# Mutating a minibinder against HsaB

The target is HsaB, the reductase subunit of a Streptomyces flavin-dependent monooxygenase.

Target sequence: MSHQIANRDVGRTIDEREFRTTMSRFASGLTIVAGLDKKGEPAGLTCQSFSSLSIEPPLILVCIGLGSGSWAQIEPTGRFGVSILAEEQKDICAALGRRAEDKFSSIPWRASPTGAVHIDGALATIDCRISAIHEAGDHIVVIGEVTDLSMREDGTPLLFFGGSFGKGAF

Starting binder: SYEDISEEEYREIVREALERAREAIDALGDRVVTIHEAWRILLDKLEELGYDRQLRLSRELFKFANRELREILRRRRRR

All structures and outcomes here are computed predictions, not experimental measurements.

## Helix 2 and the loops beside it

Binder Ile35 packs against target Leu66 and Glu135, while Arg40 salt-bridges to target Glu75 and hydrogen-bonds to the Ala72 backbone. How would Ile35→Val + Arg40→Tyr change the modelled interaction?

Prediction: It would weaken it. Val35 reaches only Leu66. Tyr40 hydrogen-bonds to Glu75 but loses the charge pairing and the backbone bond, a likely cost. The starting binder remains the working design.

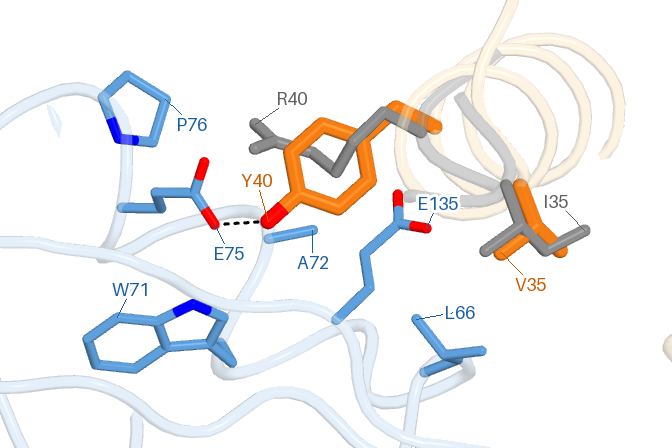
Ile35→Val + Arg40→Tyr near Leu66, Ala72, Glu75 and Glu135, with old side chains gray, new ones orange and target residues blue. The close-ups each come from a single predicted structure, whose polar contacts are dashed; only those that persist from model to model count as bonds in the text.

Binder Arg53 rests on target Gly69 and Gln73, and Gln54 hydrogen-bonds to target Gln73 and Lys103. In the model, does Arg53→Leu + Gln54→Ser tighten or loosen the complex?

Prediction: It tightens it, and both mutations enter the working design. Leu53 keeps the same packing, while Ser54 retains only the backbone bond to Lys103. These contacts do not explain the gain.

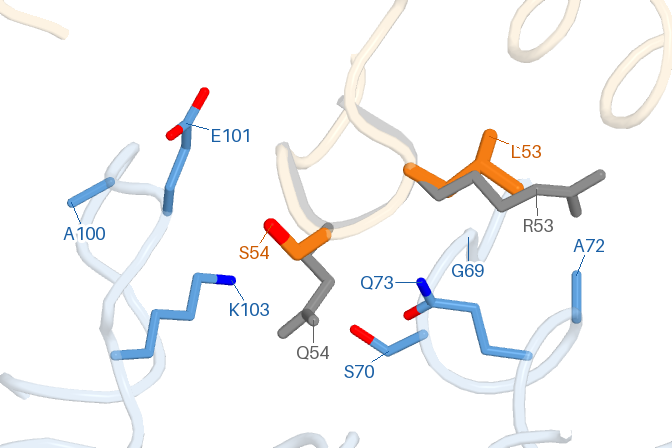
Arg53→Leu + Gln54→Ser near target Gly69, Gln73 and Lys103.

Binder Asp52 lies near the like-charged target Glu101, and Leu55 touches target Arg99. What happens to predicted affinity with Asp52→Pro + Leu55→Phe?

Prediction: Affinity rises, and both are kept. Pro52 packs on Glu101, and Phe55 spans Arg99, Ala100 and Glu101. Relieved repulsion and broader packing may both contribute.

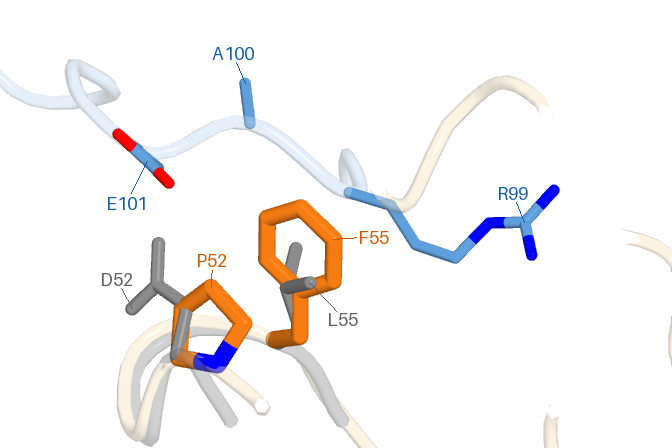
Asp52→Pro + Leu55→Phe beside target Arg99, Ala100 and Glu101.

Binder Thr34 hydrogen-bonds to target Glu135, and Ile35 packs on Glu135 and Leu66. True or false: Thr34→Lys + Ile35→Asn would outperform the working design in predicted binding.

Prediction: False, it would fall far short. Lys34 touches Glu135 without a salt bridge, and Asn35 gains a backbone bond there but leaves Leu66. Binder His36 also loses target Glu75 and Ile133, suggesting the whole patch is disturbed.

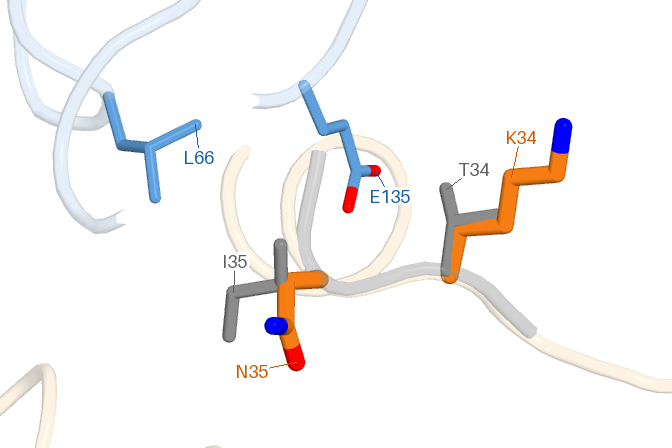
Thr34→Lys + Ile35→Asn beside target Leu66 and Glu135.

Binder Thr34 still bonds to target Glu135, whereas Tyr51 and Arg56 have no lasting target contact. How would Thr34→Ser + Tyr51→Ile + Arg56→Ile change the modelled interaction?

Prediction: It would strengthen it, and the working design takes all three. Ser34 preserves the hydrogen bond, Ile51 makes no steady contact, and Ile56 packs on target Gly97. That added packing may help, though it is not tested alone.

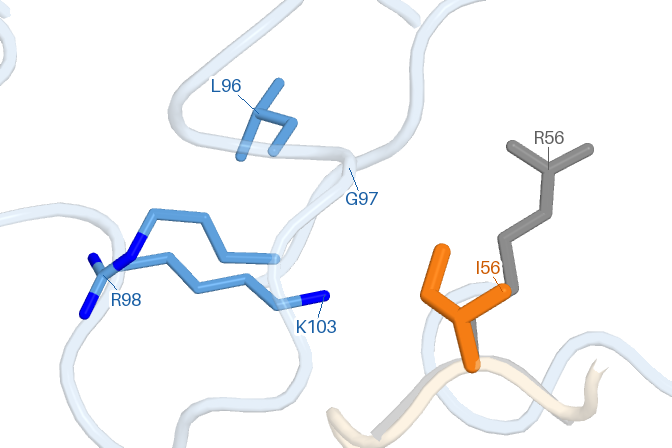
Arg56→Ile near target Leu96, Gly97 and Arg98.

## The surface around target Leu66 and Gly69

Binder His36 packs on target Leu66, Ile133, Glu135 and Ile140 and hydrogen-bonds to Glu75 and Glu135. Leu43 covers target Gly67 and Gly69, and Arg59 pairs with target Glu16. Does His36→Phe + Leu43→Ile + Arg59→Thr tighten or loosen the modelled complex?

Prediction: It loosens it greatly, and the mutant is dropped. No reliable binding geometry emerges, so the new contacts are unknown. Losing the polar groups of histidine and arginine is one possible cause.

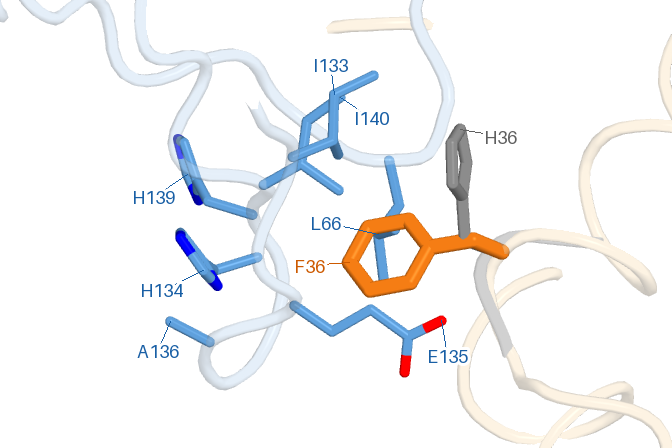
His36→Phe, overlaid on the working design's pose, near target Leu66, Ile133, Glu135 and Ile140.

Binder His36 holds those same contacts, Leu53 lies on target Gly69 and Gln73 with a backbone bond to Ser70, and Phe62 covers target Leu66, Gly67 and Asp138. What happens to predicted affinity with His36→Phe + Leu53→Met + Phe62→Ser?

Prediction: Affinity falls sharply. Phe36 loses Ile133 and both hydrogen bonds, Met53 loses the Ser70 bond, and Ser62 no longer holds the target. Phenylalanine probably cannot replace histidine's polar ring, nor serine a large aromatic one.

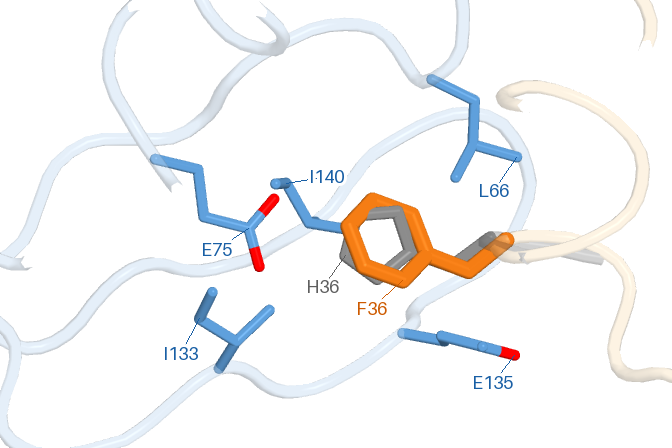
His36→Phe among target Leu66, Glu75, Ile133, Glu135 and Ile140.

Binder Ser34 bonds to target Glu135, and Leu53 contacts target Gly69, Ser70 and Gln73. True or false: Ser34→Thr + Leu53→Pro would beat the working design in predicted binding.

Prediction: False, the two would roughly tie, so the working design stands. Thr34 keeps the hydroxyl bond and adds packing on Glu135. Pro53 reproduces leucine's contacts, which likely explains the tolerance.

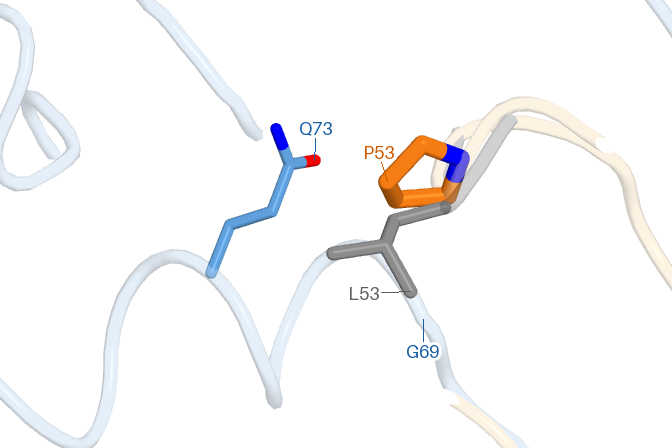
Leu53→Pro beside target Gly69 and Gln73.

## The target loop around Arg99

Binder Leu53 meets target Gly69, Ser70 and Gln73, while Phe55 spans target Arg99 to Glu101. How would Leu53→His + Phe55→Leu change the modelled interaction?

Prediction: It would weaken it. His53 gains target Ala72 but loses the Ser70 bond, and Leu55 misses Glu101. The smaller side chain at 55 probably covers this loop less well.

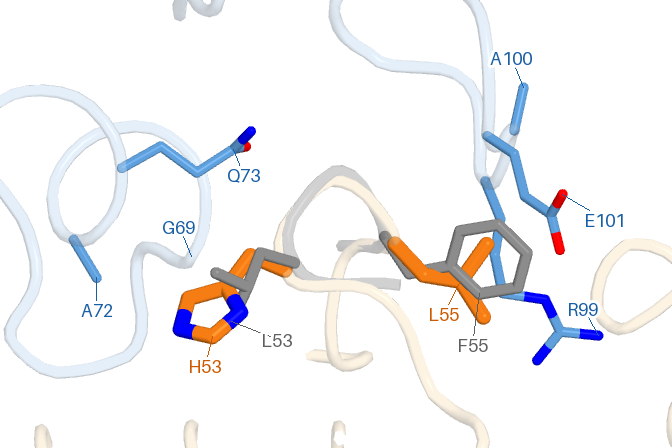
Leu53→His + Phe55→Leu near target Gly69, Ala72, Gln73 and Arg99 to Glu101.

Binder Glu7 salt-bridges to target Arg99, and Trp39 lies over target Leu66 and Gly67. In the model, does Glu7→Lys + Trp39→Phe tighten or loosen the complex?

Prediction: It loosens it. Phe39 keeps both partners, but Lys7 loses its hold on Arg99. Charge reversal is the likelier cause, although the smaller ring may matter too.

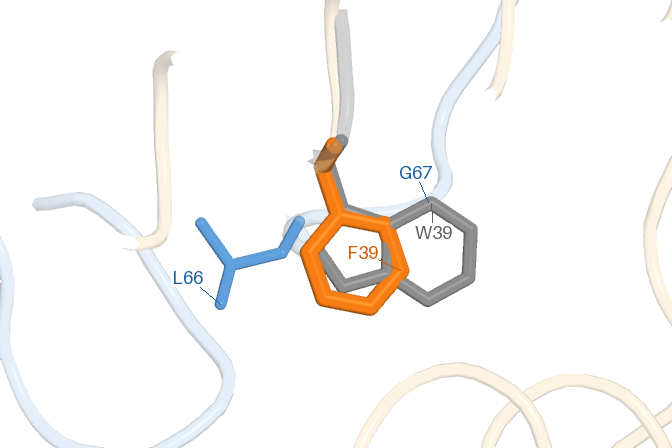
Trp39→Phe over target Leu66 and Gly67.

Binder Tyr10 packs against target Arg99, as does Phe55, which also covers Ala100 and Glu101. What happens to predicted affinity with Tyr10→Asn + Phe55→Trp?

Prediction: Affinity falls. Asn10 only grazes Arg99, and Trp55 touches Arg99 alone. Aromatic rings pack well against arginine, so losing tyrosine may hurt, and tryptophan's extra bulk apparently fits poorly.

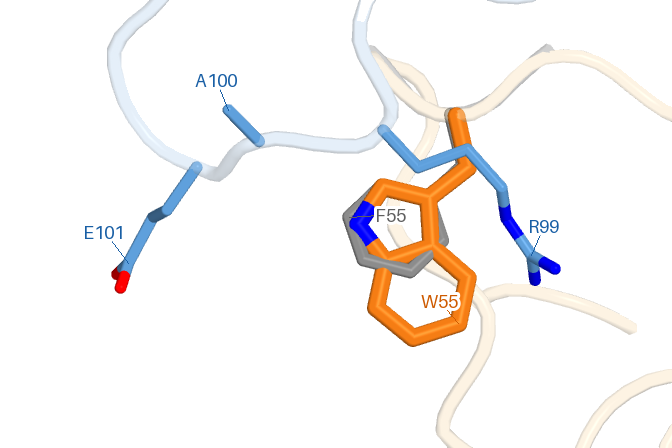
Phe55→Trp beside target Arg99, Ala100 and Glu101.

Binder Glu7 and Tyr10 both hold target Arg99, while Leu53 meets target Gly69, Ser70 and Gln73. True or false: Glu7→Val + Tyr10→His + Leu53→Asn would outperform the working design in predicted binding.

Prediction: False, it would do much worse. Asn53 keeps leucine's contacts, but Val7 loses the salt bridge and His10 scarcely reaches Arg99. The loosened grip on that arginine is the probable cause.

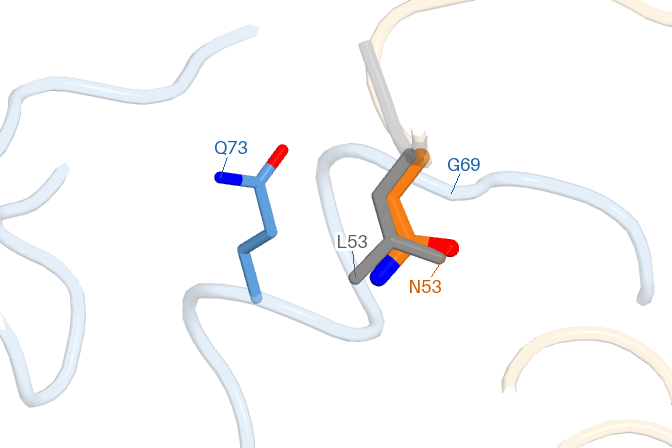
Leu53→Asn beside target Gly69 and Gln73.

Binder Ile35 packs on target Leu66, Phe55 on target Arg99 to Glu101, and Ile56 on target Gly97. How would Ile35→Asn + Phe55→Glu + Ile56→Glu change the modelled interaction?

Prediction: It would weaken it greatly. Asn35 trades Leu66 for a backbone bond to target Glu135, and Glu56 leaves Gly97. Glu55 salt-bridges to Arg99, but binder Glu7 loses its own bridge there. The new polar contacts seem a poor exchange for hydrophobic packing.

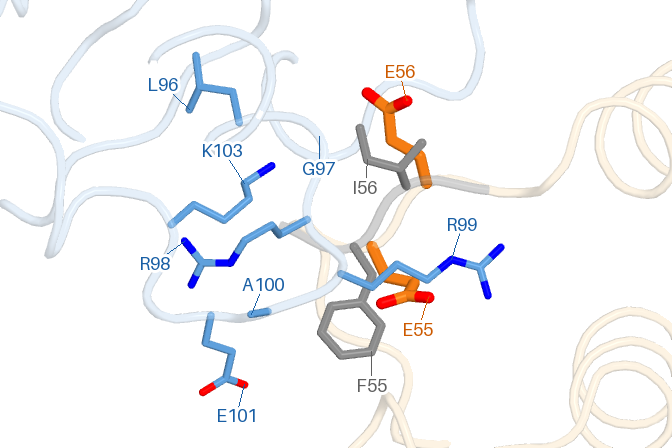
Phe55→Glu + Ile56→Glu along target Gly97 to Glu101.

## Helix 3 and the binder's N-terminal region

Binder Phe62 covers target Leu66, Gly67 and Asp138, and binder Asn66 brushes Leu66 and Asp138. Does Phe62→Tyr + Asn66→Pro tighten or loosen the modelled complex?

Prediction: It loosens it greatly, leaving no trustworthy pose from which to read contacts. Proline may break helix 3, and tyrosine's hydroxyl may not fit, but the two effects cannot be separated.

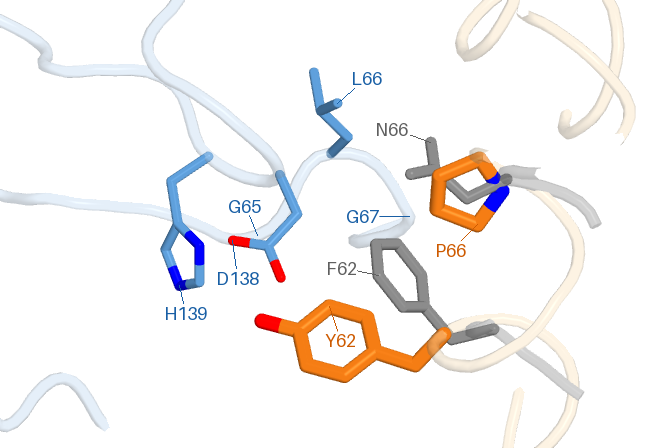
Phe62→Tyr + Asn66→Pro, overlaid on the working design's pose, near target Leu66, Gly67 and Asp138.

Binder Glu3 touches target Ala100 and bonds to the Glu101 backbone, Arg40 holds target Ala72 and Glu75, and Pro52 packs on Glu101. What happens to predicted affinity with Glu3→Phe + Arg40→Gln + Pro52→Gly?

Prediction: Affinity drops steeply. Phe3 touches Glu101 without the hydrogen bond, Gln40 hardly meets Glu75, and Gly52 loses contact. Binder Phe55 also slips off Ala100 and Glu101, so two patches probably suffer together.

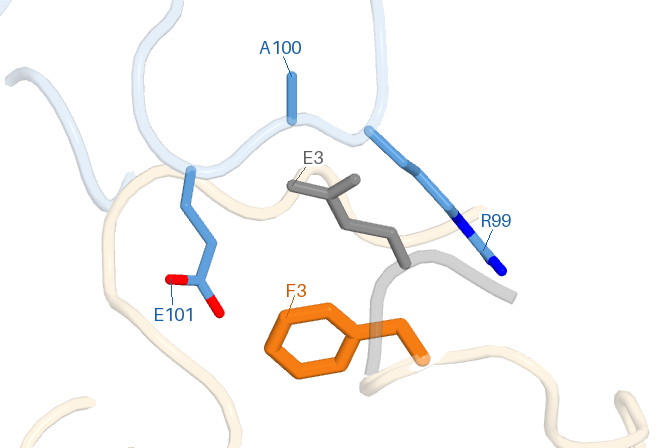
Glu3→Phe near target Arg99, Ala100 and Glu101.

Binder Tyr10 packs on target Arg99, while Arg59 pairs with target Glu16 close to the like-charged Arg20. True or false: Tyr10→Arg + Arg59→Phe would beat the working design in predicted binding.

Prediction: False, it would trail badly. Arg10 puts positive charge beside Arg99, and Phe59 touches Glu16 without a salt bridge. Both changes likely outweigh any relief near Arg20.

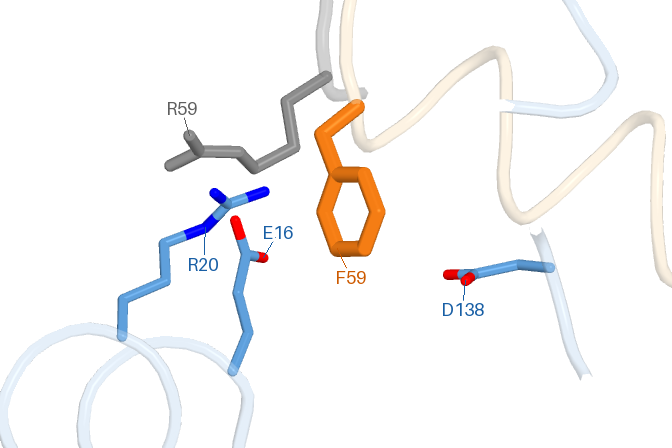
Arg59→Phe near target Glu16 and Arg20.

## What the target favors

The best design carries Thr34→Ser + Tyr51→Ile + Asp52→Pro + Arg53→Leu + Gln54→Ser + Leu55→Phe + Arg56→Ile. It has a confidently modelled interface and is predicted to bind far better than the starting binder.

Final binder: SYEDISEEEYREIVREALERAREAIDALGDRVVSIHEAWRILLDKLEELGIPLSFILSRELFKFANRELREILRRRRRR

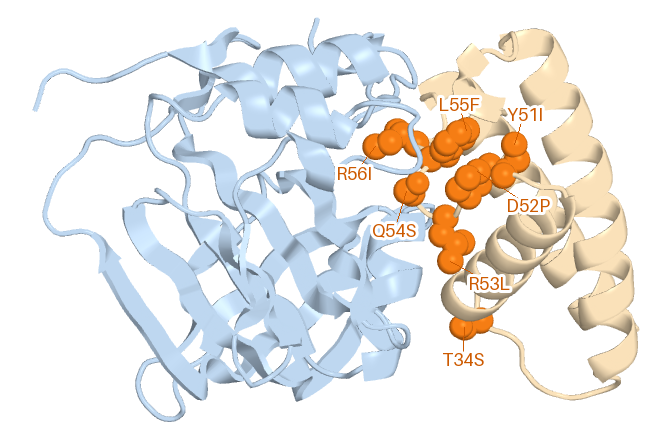
The final complex, with the target pale blue, the binder pale orange and the changed side chains as orange spheres.

Because every mutant combines mutations, preferences at single positions are inferences. Around target Leu66 and Gly67, the predictions favor hydrophobic cover from binder Ile35, Trp39, Leu43 and Phe62. Toward target Glu75 and Glu135, they favor a small hydroxyl side chain at binder position 34, histidine at 36 and arginine at 40. Binder Arg59 and Lys63 supply positive charge for target Glu16.

Along target Gly97 to Glu101, the models prefer binder Glu3, Glu7 and Tyr10, together with nonpolar Pro52, Phe55 and Ile56. Leucine or proline suits binder position 53. The predictions argue against positive charge facing target Arg99, polar replacements for the binder's hydrophobic contacts, phenylalanine at 36 and proline within helix 3.